Scientist: The target is the phosphatase NudJ from Gammaproteobacteria: MIATIAQDSPRWRPNATVAAVIADGDRFLLVEESDPSTGATVFNQPAGHLEPGEGLIAAVEREVLEETRWHCHVSNYLGVALYTGGNGVTYLRHTFVATALTHDPTKALDPSIIAVHWFSLDEIRHRSQQLRSPLVYKAIEQFIKGQWAPLSLVVDL

The starting nanobody, numbered sequentially, is: EVQLVESGGGLVQAGGSLGLSCSASGLLIRFLYMGWYRQAPGKQREFVARISYAGTTEYADTVKGRFTISRDNAKNTVYLQMNSLKPEDTAVYYCSSSLFLDDTYWGQGTLVTVSS

Colleague: All structures here are predicted, and every effect on binding is computed from them rather than measured.

Scientist: What does L27G+F100Y do to the nanobody?

Colleague: Predicted binding is much weaker, with no reliable pose. L27 in CDR1 only grazes the target, whereas F100 in CDR3 rests against NudJ's L121, R125, Y137 and E141. Glycine may loosen CDR1, or the added hydroxyl may fit poorly, but the effects can't be separated.

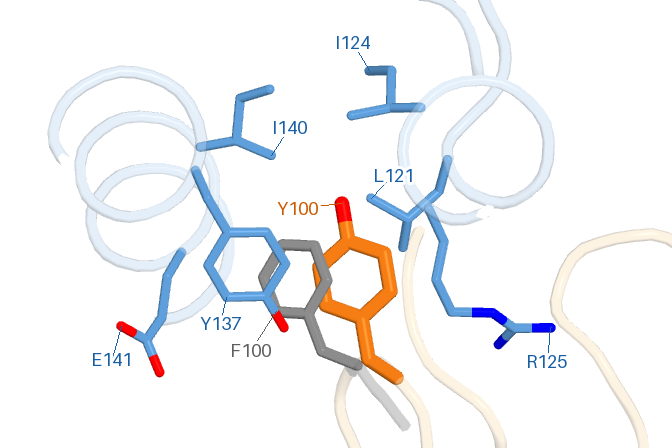
F100Y near target L121, R125, Y137 and E141, with the old side chain gray, the new one orange and target residues blue. The close-ups each come from a single predicted structure, whose polar contacts are dashed; the text counts only contacts that most of the models share.

Scientist: And L32G, in CDR1?

Colleague: The modelled interaction gets far weaker, and the pose is uncertain. L32 lies against I144 on a target helix. Glycine has no side chain to cover that hydrophobic surface, which probably explains the loss.

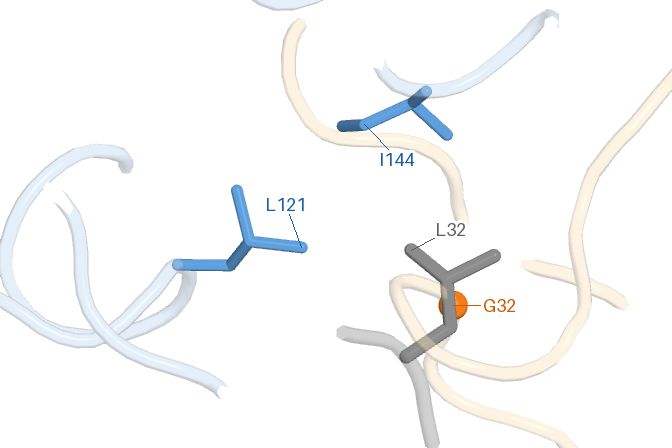
L32G beside target L121 and I144.

Scientist: How about L27F+F31V?

Colleague: Predicted binding is much weaker, and the nanobody can't be placed with confidence. F31 in CDR1 nestles among target A23, D26, F28, F143 and I144. Valine would probably underfill this mostly hydrophobic patch, though the new ring at 27 could also contribute.

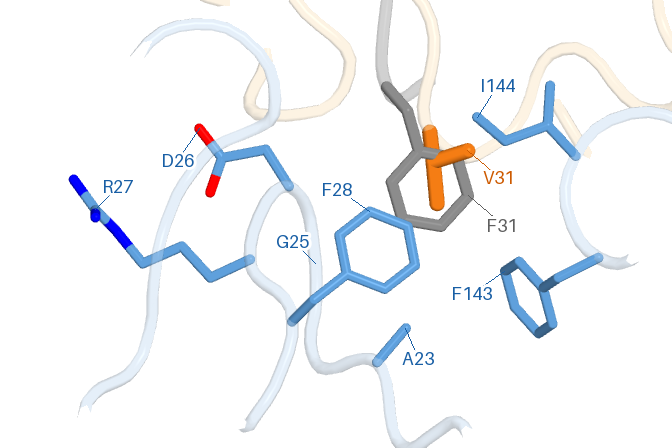
F31V among target A23, D26, F28, F143 and I144.

Scientist: What happens with L99Y in CDR3?

Colleague: The modelled interaction becomes much weaker, with no trustworthy pose. L99 sits along the target helix carrying E141, I144 and K145. A larger, rigid ring may not fit where leucine does.

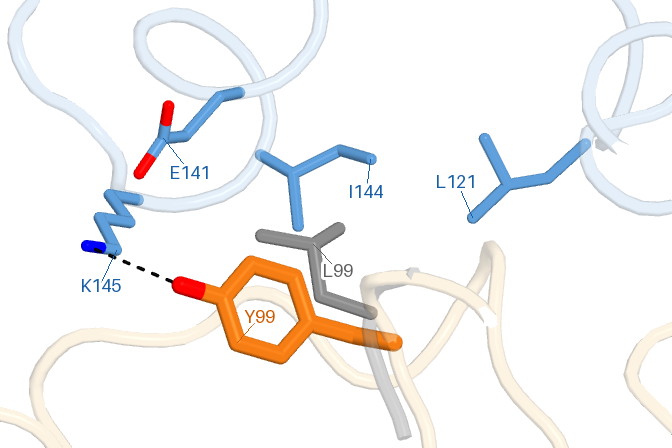
L99Y near target L121, E141, I144 and K145.

Scientist: And L28I+Y53F?

Colleague: Predicted binding is about the same. In CDR1, I28 keeps leucine's packing and backbone-to-backbone hydrogen bond with target I144. In CDR2, F53 still lies against target D26, S120 and D122 but lacks tyrosine's hydrogen bond to S120, so that bond seems dispensable. The starting sequence remains the working design.

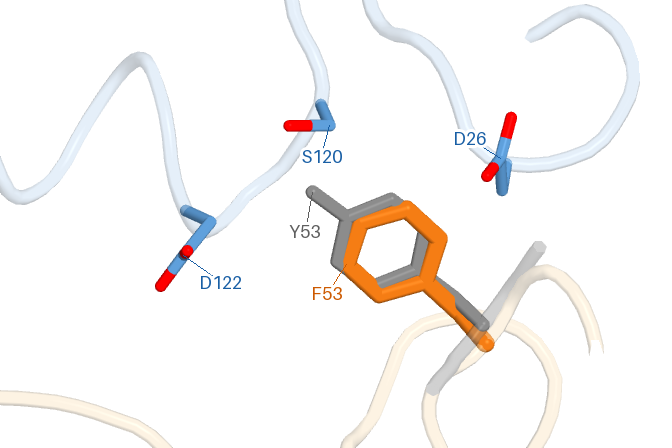
Y53F beside target D26, S120 and D122.

Scientist: What about S98E+D103N, both in CDR3?

Colleague: The modelled interaction gets stronger, and this becomes the working design. D103 places a negative charge near target E141, while neutral asparagine just brushes it, plausibly relieving repulsion. E98, like the serine before it, makes only marginal contact with target R125, although their charges are complementary. Either substitution could be responsible.

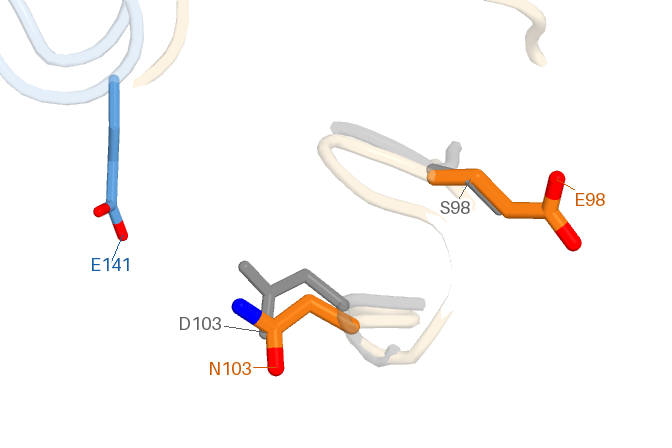
S98E+D103N with target E141.

Scientist: How does L27W+F100R fare on that background?

Colleague: Predicted binding is far weaker. W27 reaches target K145, R100 forms a salt bridge with target E141, and the nanobody's L99 gains a backbone hydrogen bond to target Y137. However, the phenylalanine's packing on Y137 and E141 goes, as does the hydrogen bond from the nanobody's R30 to the backbone of target G25. Whichever substitution is responsible, a new salt bridge doesn't guarantee a better interface.

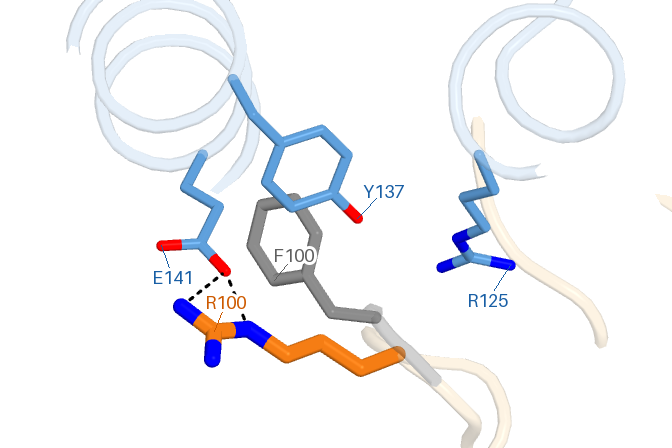
F100R near target R125, Y137 and E141.

Scientist: And F31I by itself?

Colleague: The modelled interaction is much weaker, leaving no dependable pose. Isoleucine is hydrophobic too, but like valine it is branched and smaller than phenylalanine. The patch around target F28 and F143 appears to need the ring's reach and flat shape.

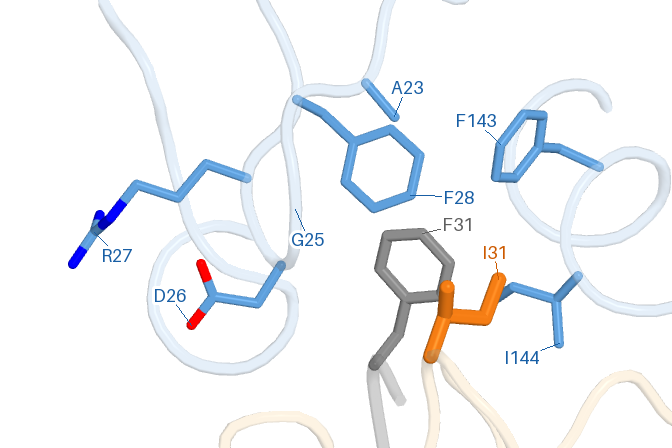
F31I among target A23, D26, F28, F143 and I144.

Scientist: What does Y53S do?

Colleague: It makes predicted binding stronger and joins the working design. Serine gives up tyrosine's contacts with target S120 and D122, but keeps touching D26 and now hydrogen-bonds to it. The nanobody's R30 also settles against target G25, and its F100 against target R125. A small hydroxyl side chain seems to suit this acidic loop and may let the neighboring loops seat better.

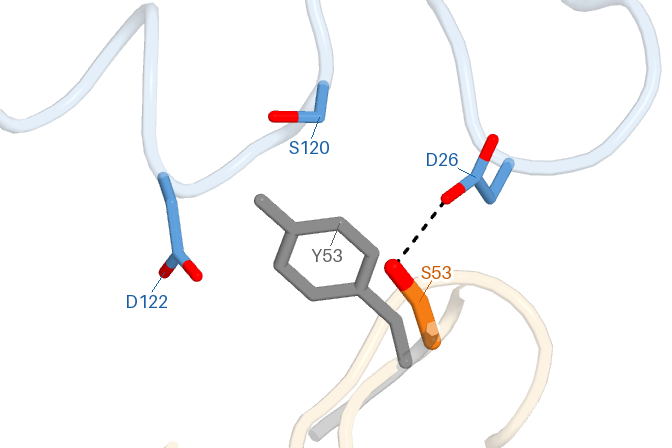
Y53S beside target D26, S120 and D122.

Scientist: And L28T?

Colleague: Here the modelled interaction gets weaker. Threonine retains both the backbone hydrogen bond and the packing with target I144, so the contacts don't explain it. Being smaller and more polar than leucine or isoleucine, it may cover that residue less well.

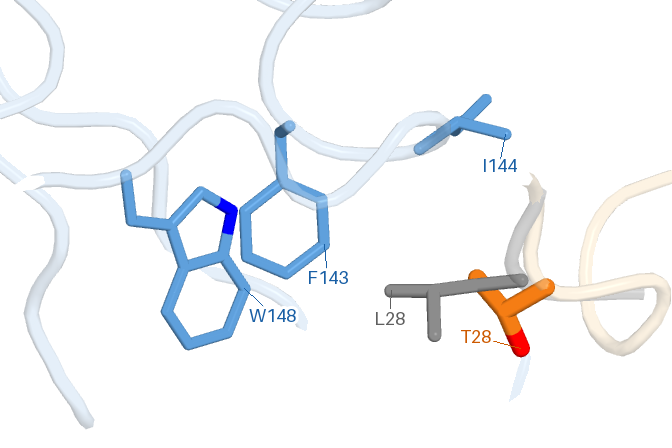
L28T near target F143, I144 and W148.

Scientist: What about S53K?

Colleague: Predicted binding is much weaker, and no convincing pose emerges. Lysine might seem a natural partner for target D26 and D122, but it replaces serine's short hydrogen bond to D26 with a long, charged chain that may be hard to accommodate. Size alone is an unlikely cause, since aromatic rings fit here.

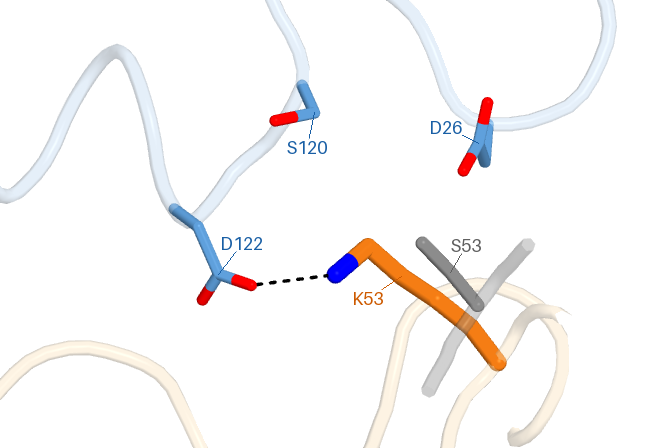
S53K near target D26, S120 and D122.

Scientist: How does R30D+L99P come out?

Colleague: The modelled interaction gets far weaker. D30 loses arginine's hydrogen bond and packing with target G25, and brings a negative charge near target D26. P99 loses leucine's packing on target E141 and I144 and its backbone hydrogen bond to target R125; proline also constrains the loop. The nanobody's L101 picks up target Y137 and E141, but its L32 leaves I144, and its E98 and F100 lose contacts with R125. Either substitution could drive this rearrangement.

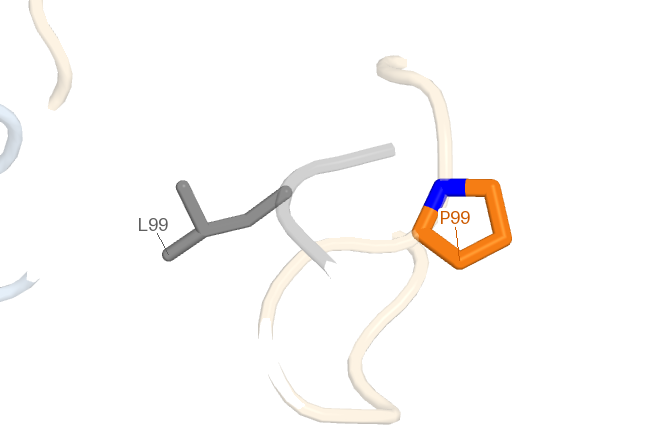
L99P, with the old binder laid onto the new pose and no target residue close enough to be drawn.

Scientist: And G26I in the nanobody's CDR1?

Colleague: Predicted binding is weaker. Glycine hardly reaches the target, whereas isoleucine leans on its K145, but the nanobody's R30 stops packing against target G25. Glycine may permit a loop shape that matters more than the added contact.

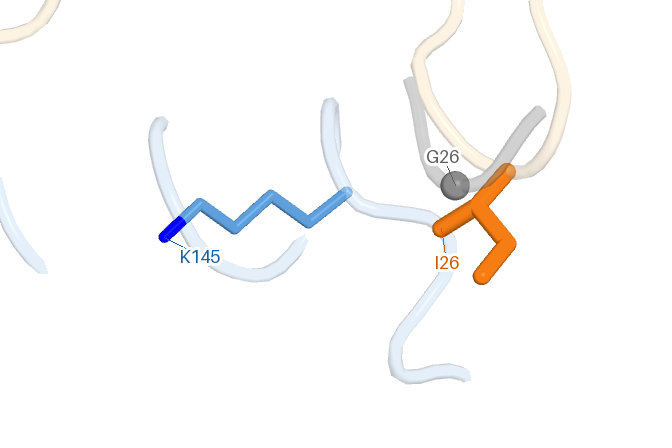
G26I beside target K145.

Scientist: What about L28V+Y33F, both in CDR1?

Colleague: The modelled interaction becomes weaker, although the contacts look alike. V28 keeps the backbone hydrogen bond and packing with target I144, and F33 rests on target D122 as tyrosine does. Valine may be too short, echoing threonine, but the missing hydroxyl at 33 could matter too.

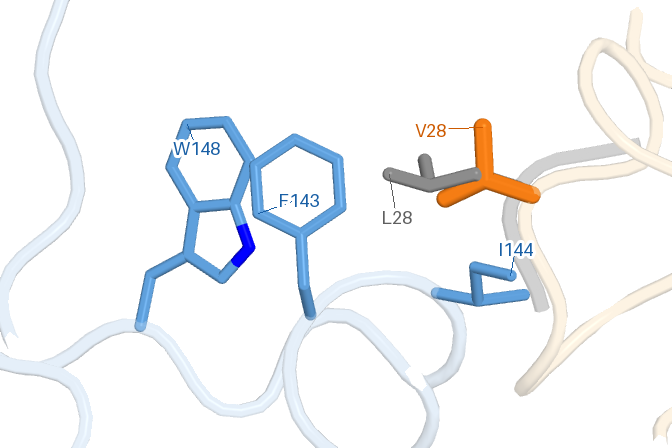
L28V near target F143, I144 and W148.

Scientist: What happens with F100S?

Colleague: Predicted binding gets stronger, so the working design takes it on. The ring's packing on target L121, R125, Y137, I140 and E141 disappears, and S100 makes a backbone hydrogen bond to R125. Nearby in CDR3, E98 forms a salt bridge with R125, L101 packs against it, and L99 gains a backbone hydrogen bond to Y137. Removing bulk probably lets the loop settle into these contacts, room that tyrosine and arginine wouldn't offer.

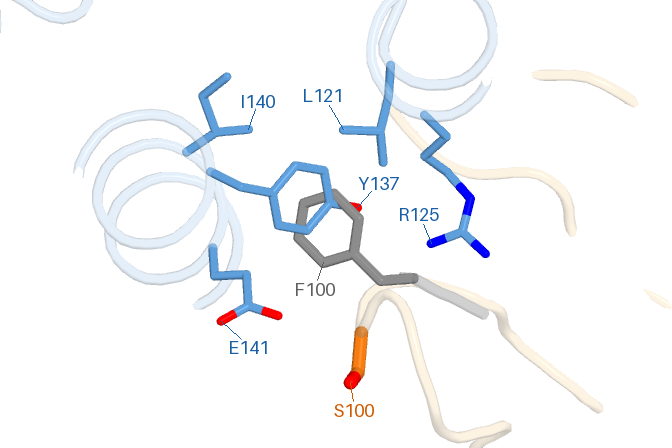
F100S among target L121, R125, Y137, I140 and E141.

Scientist: And L27V?

Colleague: The modelled interaction is essentially unchanged, so L27 stays. Valine packs against target I144, which leucine only skims, but the extra contact brings no evident benefit.

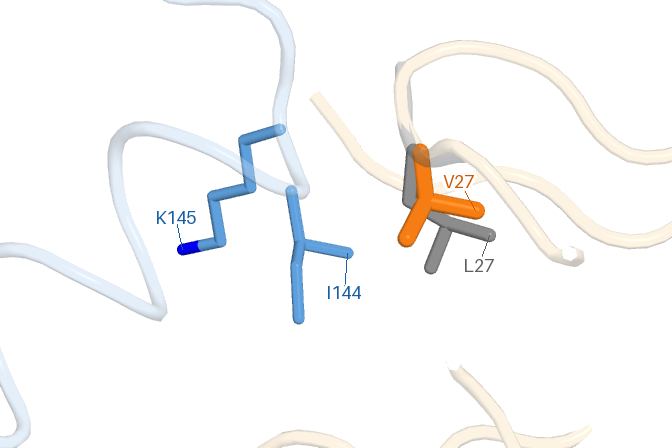
L27V beside target I144 and K145.

Scientist: Which design comes out best overall?

Colleague: The one carrying Y53S+S98E+F100S+D103N. Its predicted binding is much stronger than the starting nanobody's, and its interface is modelled with confidence.

Its sequence is: EVQLVESGGGLVQAGGSLGLSCSASGLLIRFLYMGWYRQAPGKQREFVARISSAGTTEYADTVKGRFTISRDNAKNTVYLQMNSLKPEDTAVYYCSSELSLDNTYWGQGTLVTVSS

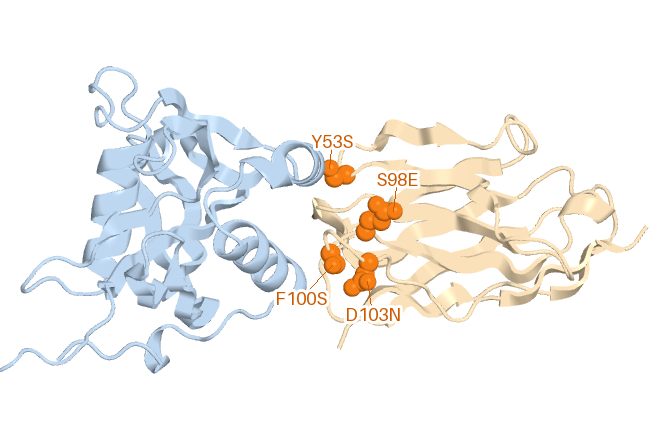
The whole final complex, with the target pale blue, the binder pale orange and side chains that differ from the start as orange spheres.

Scientist: So what does NudJ want from a binder?

Colleague: The predictions favor hydrophobic cover around target I144: the nanobody's F31 ring reaching target F28 and F143, leucines at 32 and 99, and leucine or isoleucine at 28, whose backbone also bonds to I144. At the target's G25 and D26 loop, they favor a small hydrogen-bonding serine at nanobody position 53, with R30 retained. Around target R125, they favor a small residue at nanobody position 100, allowing CDR3 backbone hydrogen bonds, packing by L101 and a salt bridge from E98. A neutral residue at 103 appears to suit target E141, though that is seen only together with S98E.

In the nanobody, they argue against shrinking the hydrophobic side chains at 28, 31 and 32, and against isoleucine at 26, lysine at 53 or tyrosine at 99. Added contacts and opposite charges seem to help only when the loops can still sit well against the target.